The target is Endonuclease I from an uncultured Caudovirales phage: MPRPQRHLSAGYRSGLESRFQSACEEKGWKFPYEQDKIKYVIPASNHTYTPDFTVTNNVYIETKGLWTSADRKKAILIKQQHPEVNILYVLYRNQKLSKKSSTTYLDWAAKNGLDCCVFSNNEYWTQYILRNLQNESTTTQNA

The starting design is a 71-residue minibinder: SEEVERKRRVFERAMRKGKGMFREYMERNRGGEPPDEELMARMMRQFERGLNDYDAYVAADDAEEDAAEAQ

Backbone model:
């Protein structure tokens, strides 16, 4: 009747950890479990981003099927570090951030000042393209 | 699972095809010509197919996650 497993299953993350602790106790050793913390630093790293489409200088379009947490963090970093760059994120579907979230991609993008639309709103992205191509044409004519 | 992975690959293929049509649309309309209605219609049909594939993948992925949480 091993129903009370006081030292095997209580609080350990894995079966191996439990077996190790039990083996230690049989030898008369009692080591603290997850008592200490050791800090370390992951250094910053440089990354490059290649937008899906270039409309004109500093004006891009990025299409997204699944806009993962990592991709959303990247979008924020790019906006923060390159405020002169304009990116329109064009989504397949205005999905929630996760199954358990009430926030959609469009809600999230608006909250973070990112320009975003769904592909089915073709007037939005068409006008984005036309507007920026017209500005390019005007700039070229005045140069 | 293998079925979820298959649905993901189907969606990803649809997305790549849609990106190709979107690139073609941008190239044709870069010169300021009126929108190519036939190309737009083709793009919207491809988008609808891709959306169906997206929904199938998400539904399958959600069902697999729910089963894993239930044990």
């Amino acid at each position: 009747m091993p129903r009370p497993q006081r030292h095997l299953s209580a609080g350990y993350r894995s079966g191996l950890e439990s077996r190790f602790q039990s083996a230690c106790e049989e030898k008369g050793w009692k080591f603290p479990y997850e008592q200490d913390k050791i800090k370390y630093v992951i250094p910053a790293s440089n990354h490059t981003y290649t937008p899906d489409f270039t409309v004109t200088n500093n004006v891009y379009i990025e299409t997204k099927g699944l806009w993962t947490s990592a991709d959303r963090k990247k979008a924020i970093l790019i906006k923060q570090q390159h405020p002169e760059v304009n990116i329109l994120y064009v989504l397949y579907r205005n999905q929630k951030l996760s199954k358990k979230s009430s926030t959609t991609y469009l809600d999230w993008a608006a909250k973070n000042g990112l320009d975003c639309c769904v592909f089915s709103n073709n007037e939005y992205w068409t006008q984005y393209i036309l507007r920026n191509l017209q500005n390019e044409s005007t700039t070229t004519q005045n140069a | 699972s293998e079925e979820v992975e298959r649905k993901r690959r189907v969606f990803e293929r649809a997305m790549r095809k849609g990106k190709g049509m979107f690139r073609e649309y941008m190239e044709r309309n870069r010169g300021g010509e009126p929108p190519d209605e036939e190309l737009m219609a083709r793009m919207m049909r491809q988008f609808e197919r891709g959306l169906n594939d997206y929904d199938a993948y998400v539904a399958a992925d959600d069902a697999e996650e729910d089963a894993a949480e239930a044990q």

The site on the target spans strand residues D52 to V55, I61 and T63, a helix running from N122 to L133, and loops that carry G65, L66, Y92, R93, K99, F119 and S120. The binder's first helix lies mainly against the strands and W125, while its second runs from W125 across the loops to K99. All structures and changes in binding described here are computational predictions, and none has been checked by experiment. Each round makes one or more replacements in the incumbent, the best binder design so far, and is compared with it.

Round 1 makes the replacement F47Y, and the variant ranks far higher than the start. On the binder's second helix, phenylalanine rests against target Y92, F119 and S120. Tyrosine keeps these contacts and adds a hydrogen bond to the Y92 backbone, although binder Y54 stops packing against target Q95. The hydroxyl probably anchors a ring that already fits. The Y47 design becomes the incumbent.

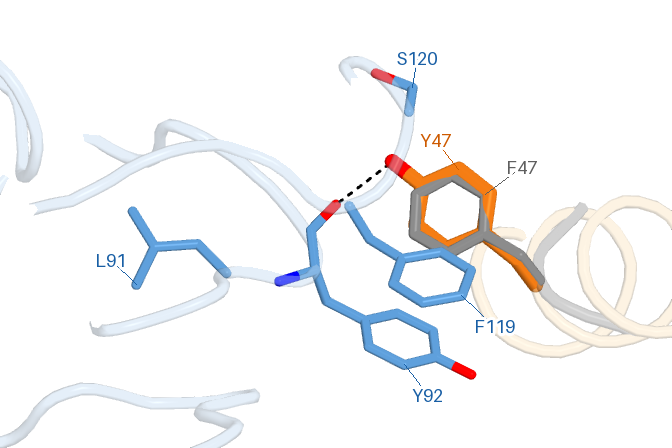
F47Y beside target Y92, F119 and S120, with the old side chain in gray, the new one in orange and target residues in blue. The close-ups each come from a single predicted structure, whose polar contacts are dashed; the text follows the consensus of the predictions, so the two can differ.

Round 2 combines M40E and D66Q and ranks far lower. In the incumbent's second helix, M40 lies against target N122 and W125, and D66 forms a salt bridge with target K99. The variant cannot be placed reliably, so its contacts are unknown. A charge beside the tryptophan, the loss of the ion pair, or both could be responsible.

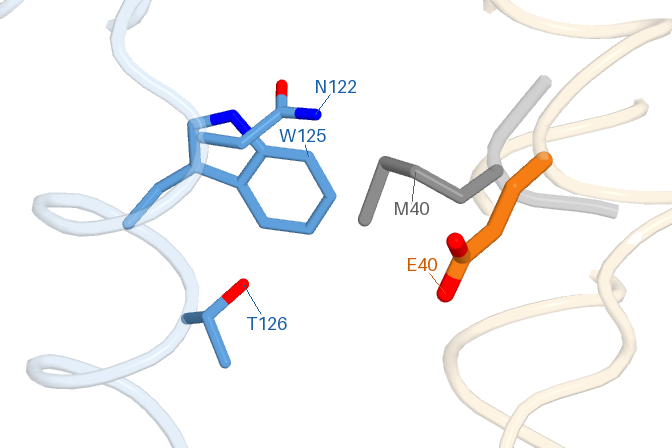
M40E with target N122, W125 and T126.

In round 3, M15T, K19F and R23Q together are expected to reduce affinity greatly. All lie on the first helix. Threonine hardly reaches target G65 and Y92, which methionine covers. Binder F19 gives up the salt bridge to target D52 for contact with T63 and Y92, while binder Q23 stays against target F53. The new aromatic packing apparently does not make up for what is lost.

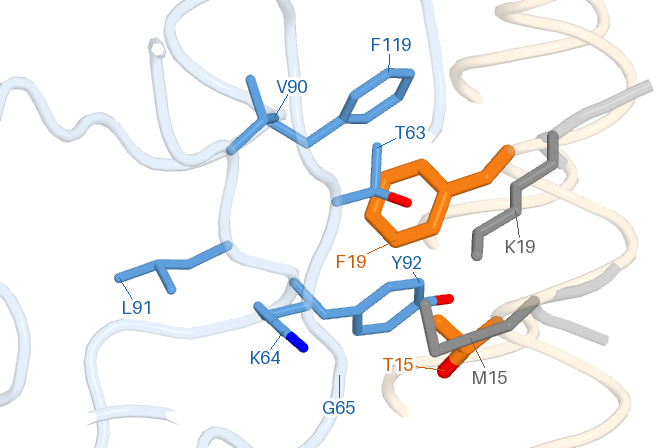
K19F and M15T near target T63, G65 and Y92.

Round 4 tests Y54D alone, which ranks far worse. The tyrosine, on the second helix, spreads over target G65, L66 and R93. No dependable binding mode emerges with aspartate. A short carboxylate presumably cannot replace a broad ring on these loops, even with an arginine nearby.

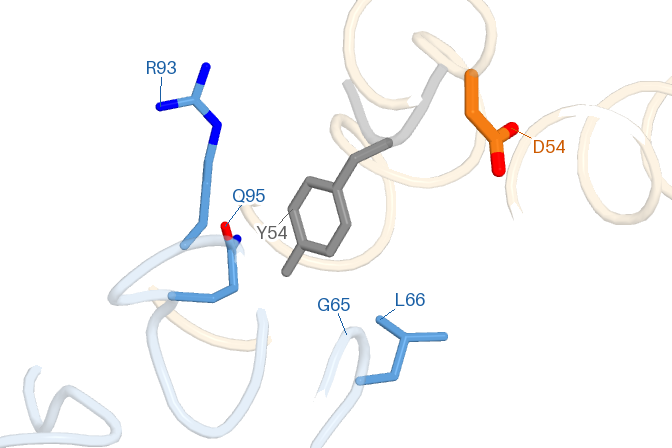
Y54D, overlaid on the incumbent's pose, with target G65, L66, R93 and Q95.

With R30H, M40T and D55S, the round 5 variant ranks far below the incumbent. Binder R30 hydrogen-bonds to the backbone of target T54 and V55, binder M40 meets target N122 and W125, and binder D55 pairs with target R93. Each new side chain is shorter and may fall short of its partners, but the variant's placement is uncertain and the effects cannot be separated.

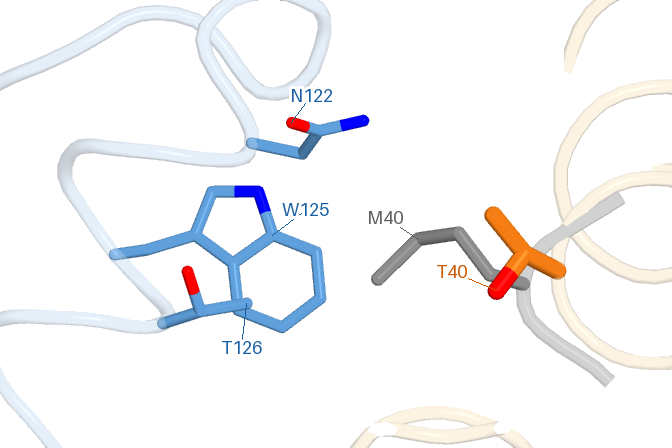
M40T, overlaid on the incumbent's pose, with target N122, W125 and T126.

Round 6 introduces D55V and ranks far lower. Valine removes the second-helix carboxylate that pairs with target R93, and its branched side chain is also a modest helix former. The modelled complex is too uncertain to show new contacts, but the result suggests that this salt bridge matters, and its loss may have contributed in round 5.

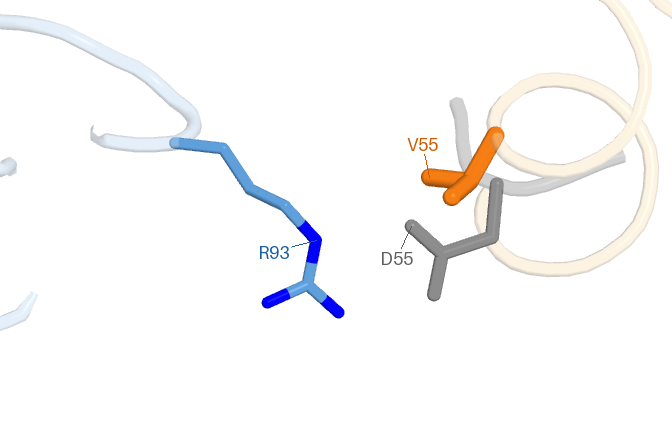
D55V, overlaid on the incumbent's pose, with target R93.

Round 7 pairs F11S with K19M, and a large drop in affinity is expected. On the first helix, F11 covers target G65 and Y92, and K19 pairs with target D52. The variant has no trustworthy pose. As in round 3, the lysine's charge is removed, which suggests a shared cause, although neither round isolates it.

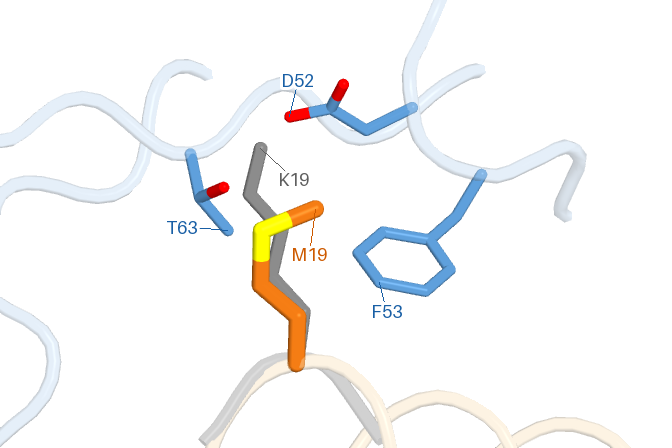
K19M with target D52, F53 and T63.

R23T, M26W and E69Q, made together in round 8, rank far worse. On the first helix, tryptophan keeps the methionine's contacts with target V55 and I129 and adds T54, while threonine only grazes target F53. On the second, glutamine gives up a salt bridge to target K100. The weakened contacts may outweigh the added surface, or the indole may be too bulky here.

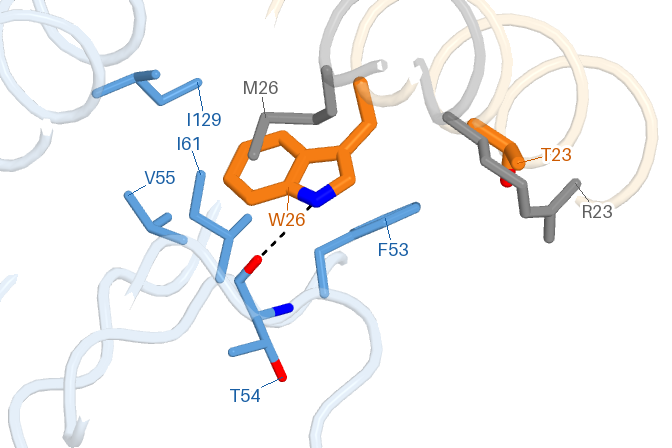
M26W and R23T with target F53, T54, V55 and I129.

Round 9 brings M44F and Y47L, and the design ranks far lower. Both positions face target F119 from the second helix. Leucine has neither the ring nor the hydroxyl with which binder Y47 engages target Y92, and phenylalanine may crowd the space held by the flexible M44. Without a reliable pose for the variant, both explanations remain inferences.

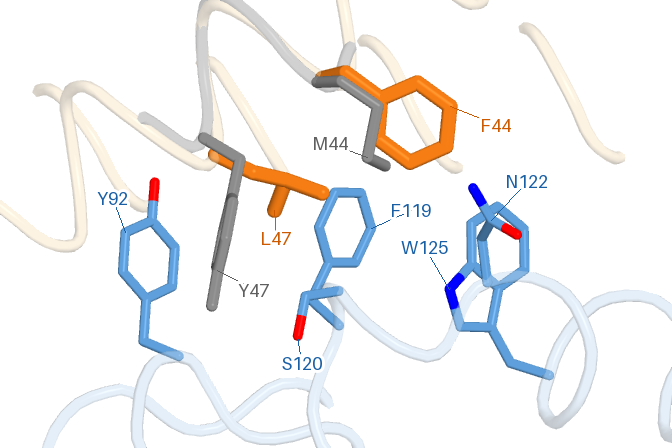
Y47L and M44F, overlaid on the incumbent's pose, with target Y92, F119 and S120.

In round 10, E65Y ranks lower. The glutamate, late in the second helix, has no persistent partner in this incumbent, whereas tyrosine leans on target K99. That added contact does not explain the decline, though removing negative charge near a lysine may be unfavorable.

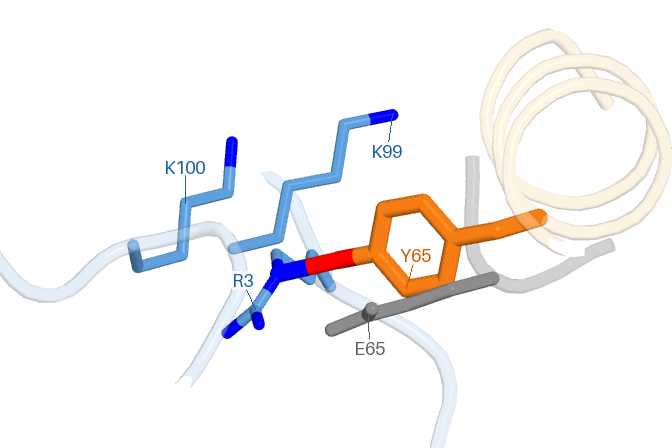
E65Y with target R3, K99 and K100.

Round 11 combines N29L and D61R and is expected to enhance affinity greatly. Near the end of the first helix, asparagine only brushes target L130 and L133, whereas leucine settles against I129 and L130. Binder R61 lightly touches target L66, where aspartate had no stable contact. Binder Y25 gains a hydrogen bond to target T126, and binder R30 reaches target L133 but loses its bond to T54. Matching leucine to a nonpolar helix face is a plausible cause, though neither replacement is tested alone. Both are carried forward.

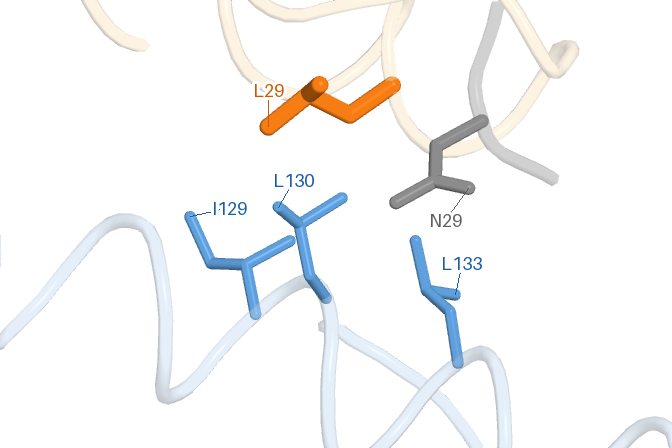
N29L with target I129, L130 and L133.

Round 12 makes F11M, F22M and I-for-methionine replacement M26I, and ranks higher than the new incumbent. Along the first helix, position 11 lets go of target G65 and Y92. Binder M22 retains target F53, F119 and W125 and trades I61 for T63, while binder I26 keeps target F53 and I129 but leaves T54 and V55. These contacts do not readily account for the gain; the side chains may simply fit together better. All three replacements enter the incumbent.

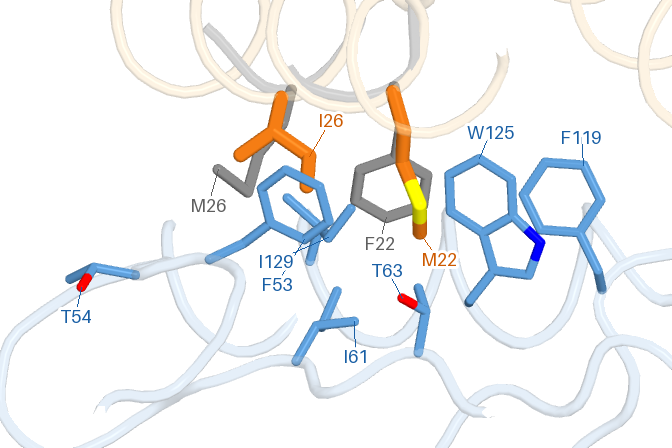
F22M and M26I among target F53, I61, T63, F119, W125 and I129.

M44E, in round 13, ranks about level with the incumbent and is not kept. The second-helix methionine touches target F119, while glutamate instead hydrogen-bonds to target N122. Binder M22 and M43 also lose touch with F119, so a polar gain may be offsetting a nonpolar loss.

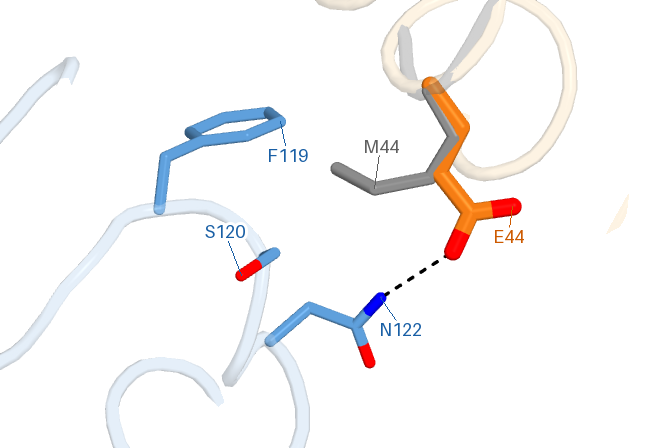
M44E with target F119, S120 and N122.

Round 14 tries L51G, with essentially no change in rank. Leucine lies against target Y92 and R93 from the second helix. Glycine has no side chain to pack, but its backbone hydrogen-bonds to Y92, and binder Y47 gains hydrogen bonds to both target residues. These bonds may compensate for the missing bulk. The incumbent retains L51.

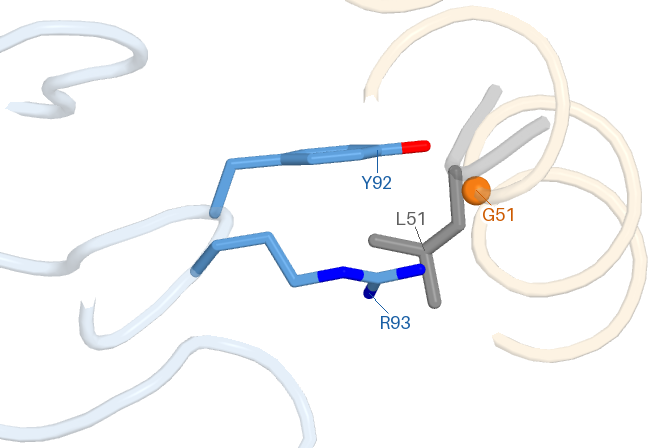
L51G with target Y92 and R93.

Round 15 makes R30K and ranks about the same. At the end of the first helix, arginine hydrogen-bonds to the backbone of target V55, whereas lysine bonds to that of T54, and both touch target L133. Either long, positively charged donor seems able to serve this strand. R30 stays.

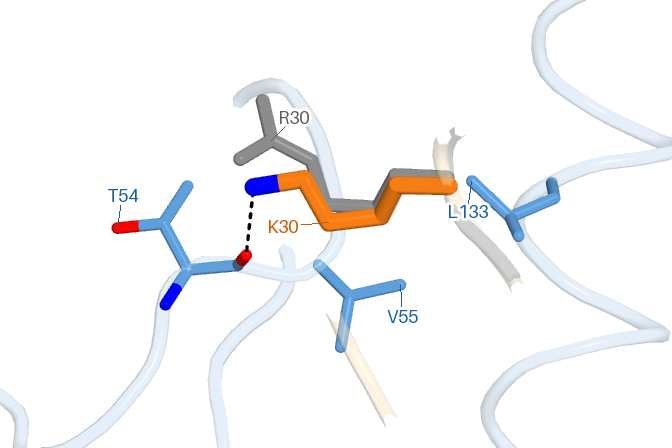
R30K with target T54, V55 and L133.

In round 16, M15Q is expected to leave affinity about unchanged. The first-helix methionine contacts target G65 and Y92, and glutamine keeps only Y92. Its similar length may preserve enough packing, unlike the shorter threonine of round 3, which came with other replacements. M15 is retained.

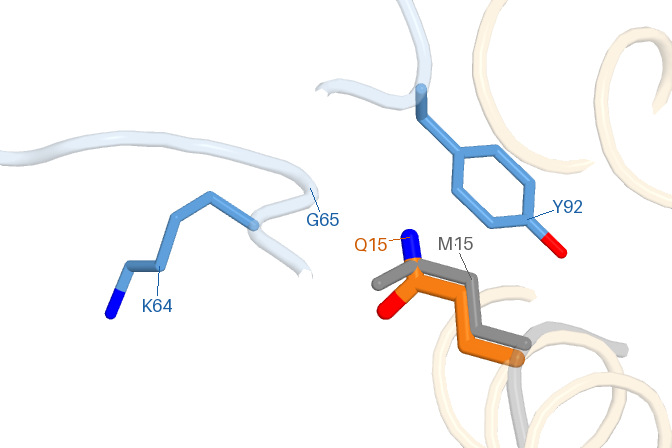
M15Q with target K64, G65 and Y92.

Round 17 combines I26T, P35Y and Y47W and ranks far worse. On the first helix, threonine keeps target I129 but loses F53. In the binder's loop, tyrosine fails to hold the proline's contact with target T126. Tryptophan at position 47 lies against target T63, Y92 and F119 but lacks the hydrogen bond to the Y92 backbone. That loss agrees with rounds 1 and 9, although any of the three replacements could contribute.

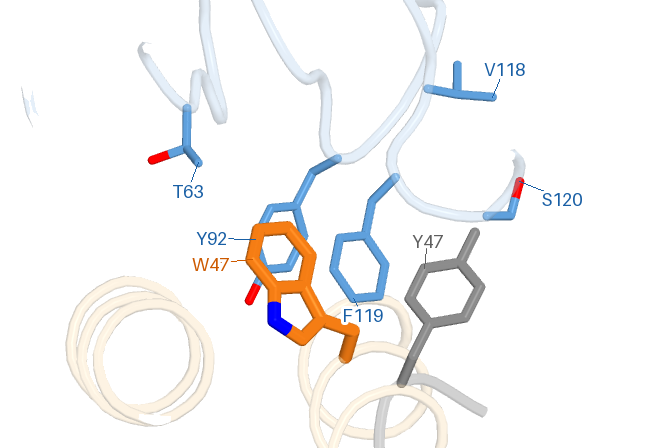
Y47W with target T63, Y92, F119 and S120.

M22Q and Y25E, in round 18, are expected to reduce affinity. Both first-helix positions still touch target W125, but glutamine loses target F53 and T63, and glutamate lacks the tyrosine's hydrogen bond to target T126. More polar side chains probably suit this largely aromatic patch less well, though their separate effects are unknown.

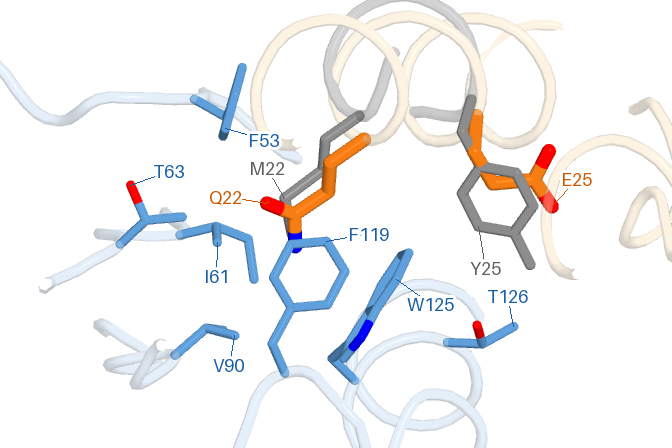
M22Q and Y25E with target F53, T63, F119, W125 and T126.

Round 19 tests M40L, which ranks on a par with the incumbent and is not adopted. From the second helix, leucine keeps target W125 and exchanges N122 for T126, while binder Y25 shifts from hydrogen bonding with T126 to resting against it. Another nonpolar side chain of similar size appears sufficient here, whereas glutamate and threonine occurred only in combinations that ranked far lower.

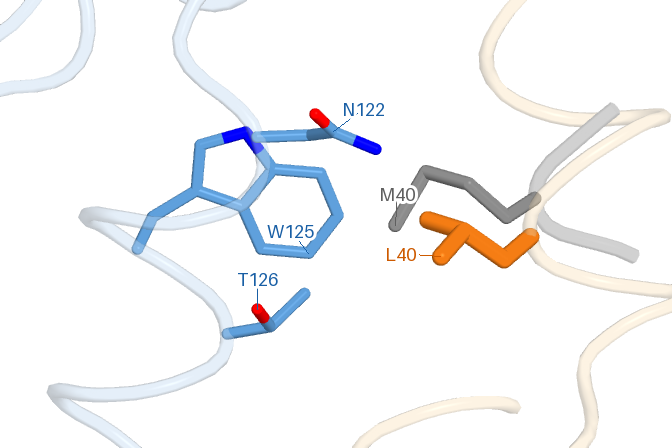
M40L with target N122, W125 and T126.

The best design overall is that of round 12, which carries F11M, F22M, M26I, N29L, F47Y and D61R, ranks far higher than the start and has a confidently predicted interface: SEEVERKRRVMERAMRKGKGMMREYIERLRGGEPPDEELMARMMRQYERGLNDYDAYVAARDAEEDAAEAQ

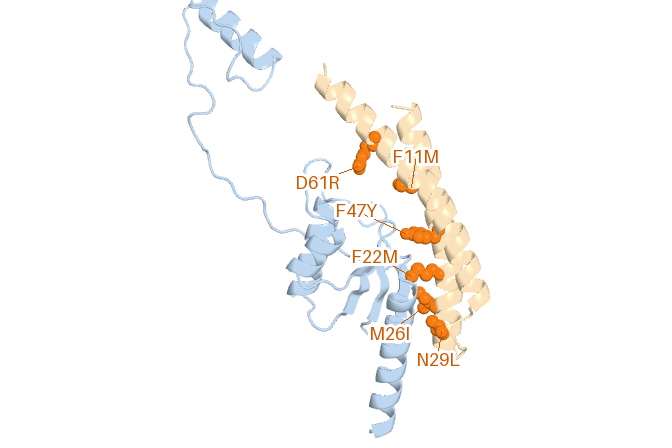
The whole final complex, with the target in pale blue, the binder in pale orange and side chains that differ from the start as orange spheres.

The predictions favor a binder that covers target F53, F119, W125 and I129 with nonpolar side chains, here M22, I26, L29, M40 and M43, with Y25 alongside bonding to target T126. On the second helix they favor tyrosine at 47, which both packs and hydrogen-bonds to the backbone of target Y92, tyrosine at 54 over the target's loops, and aspartate at 55 opposite target R93. These three have the clearest support from single replacements. Complementary charges also appear useful, with binder K19 facing target D52 and binder D62, E65 and D66 around target K99, though most of that evidence comes from combined replacements.

Some binder positions are tolerant: leucine at 40, lysine at 30, glutamine at 15, glutamate at 44 and glycine at 51 each leave the rank about the same, and the ring at 11 can be given up alongside the replacements at 22 and 26. The predictions argue against removing the tyrosines at 47 and 54 or the acids at 55 and 65 and, less certainly, against neutralizing K19 or placing polar side chains at 22, 26 and 40. Extra aromatic bulk is no shortcut, since the variants that add rings at 19, 26, 35, 44 or 65 all rank lower.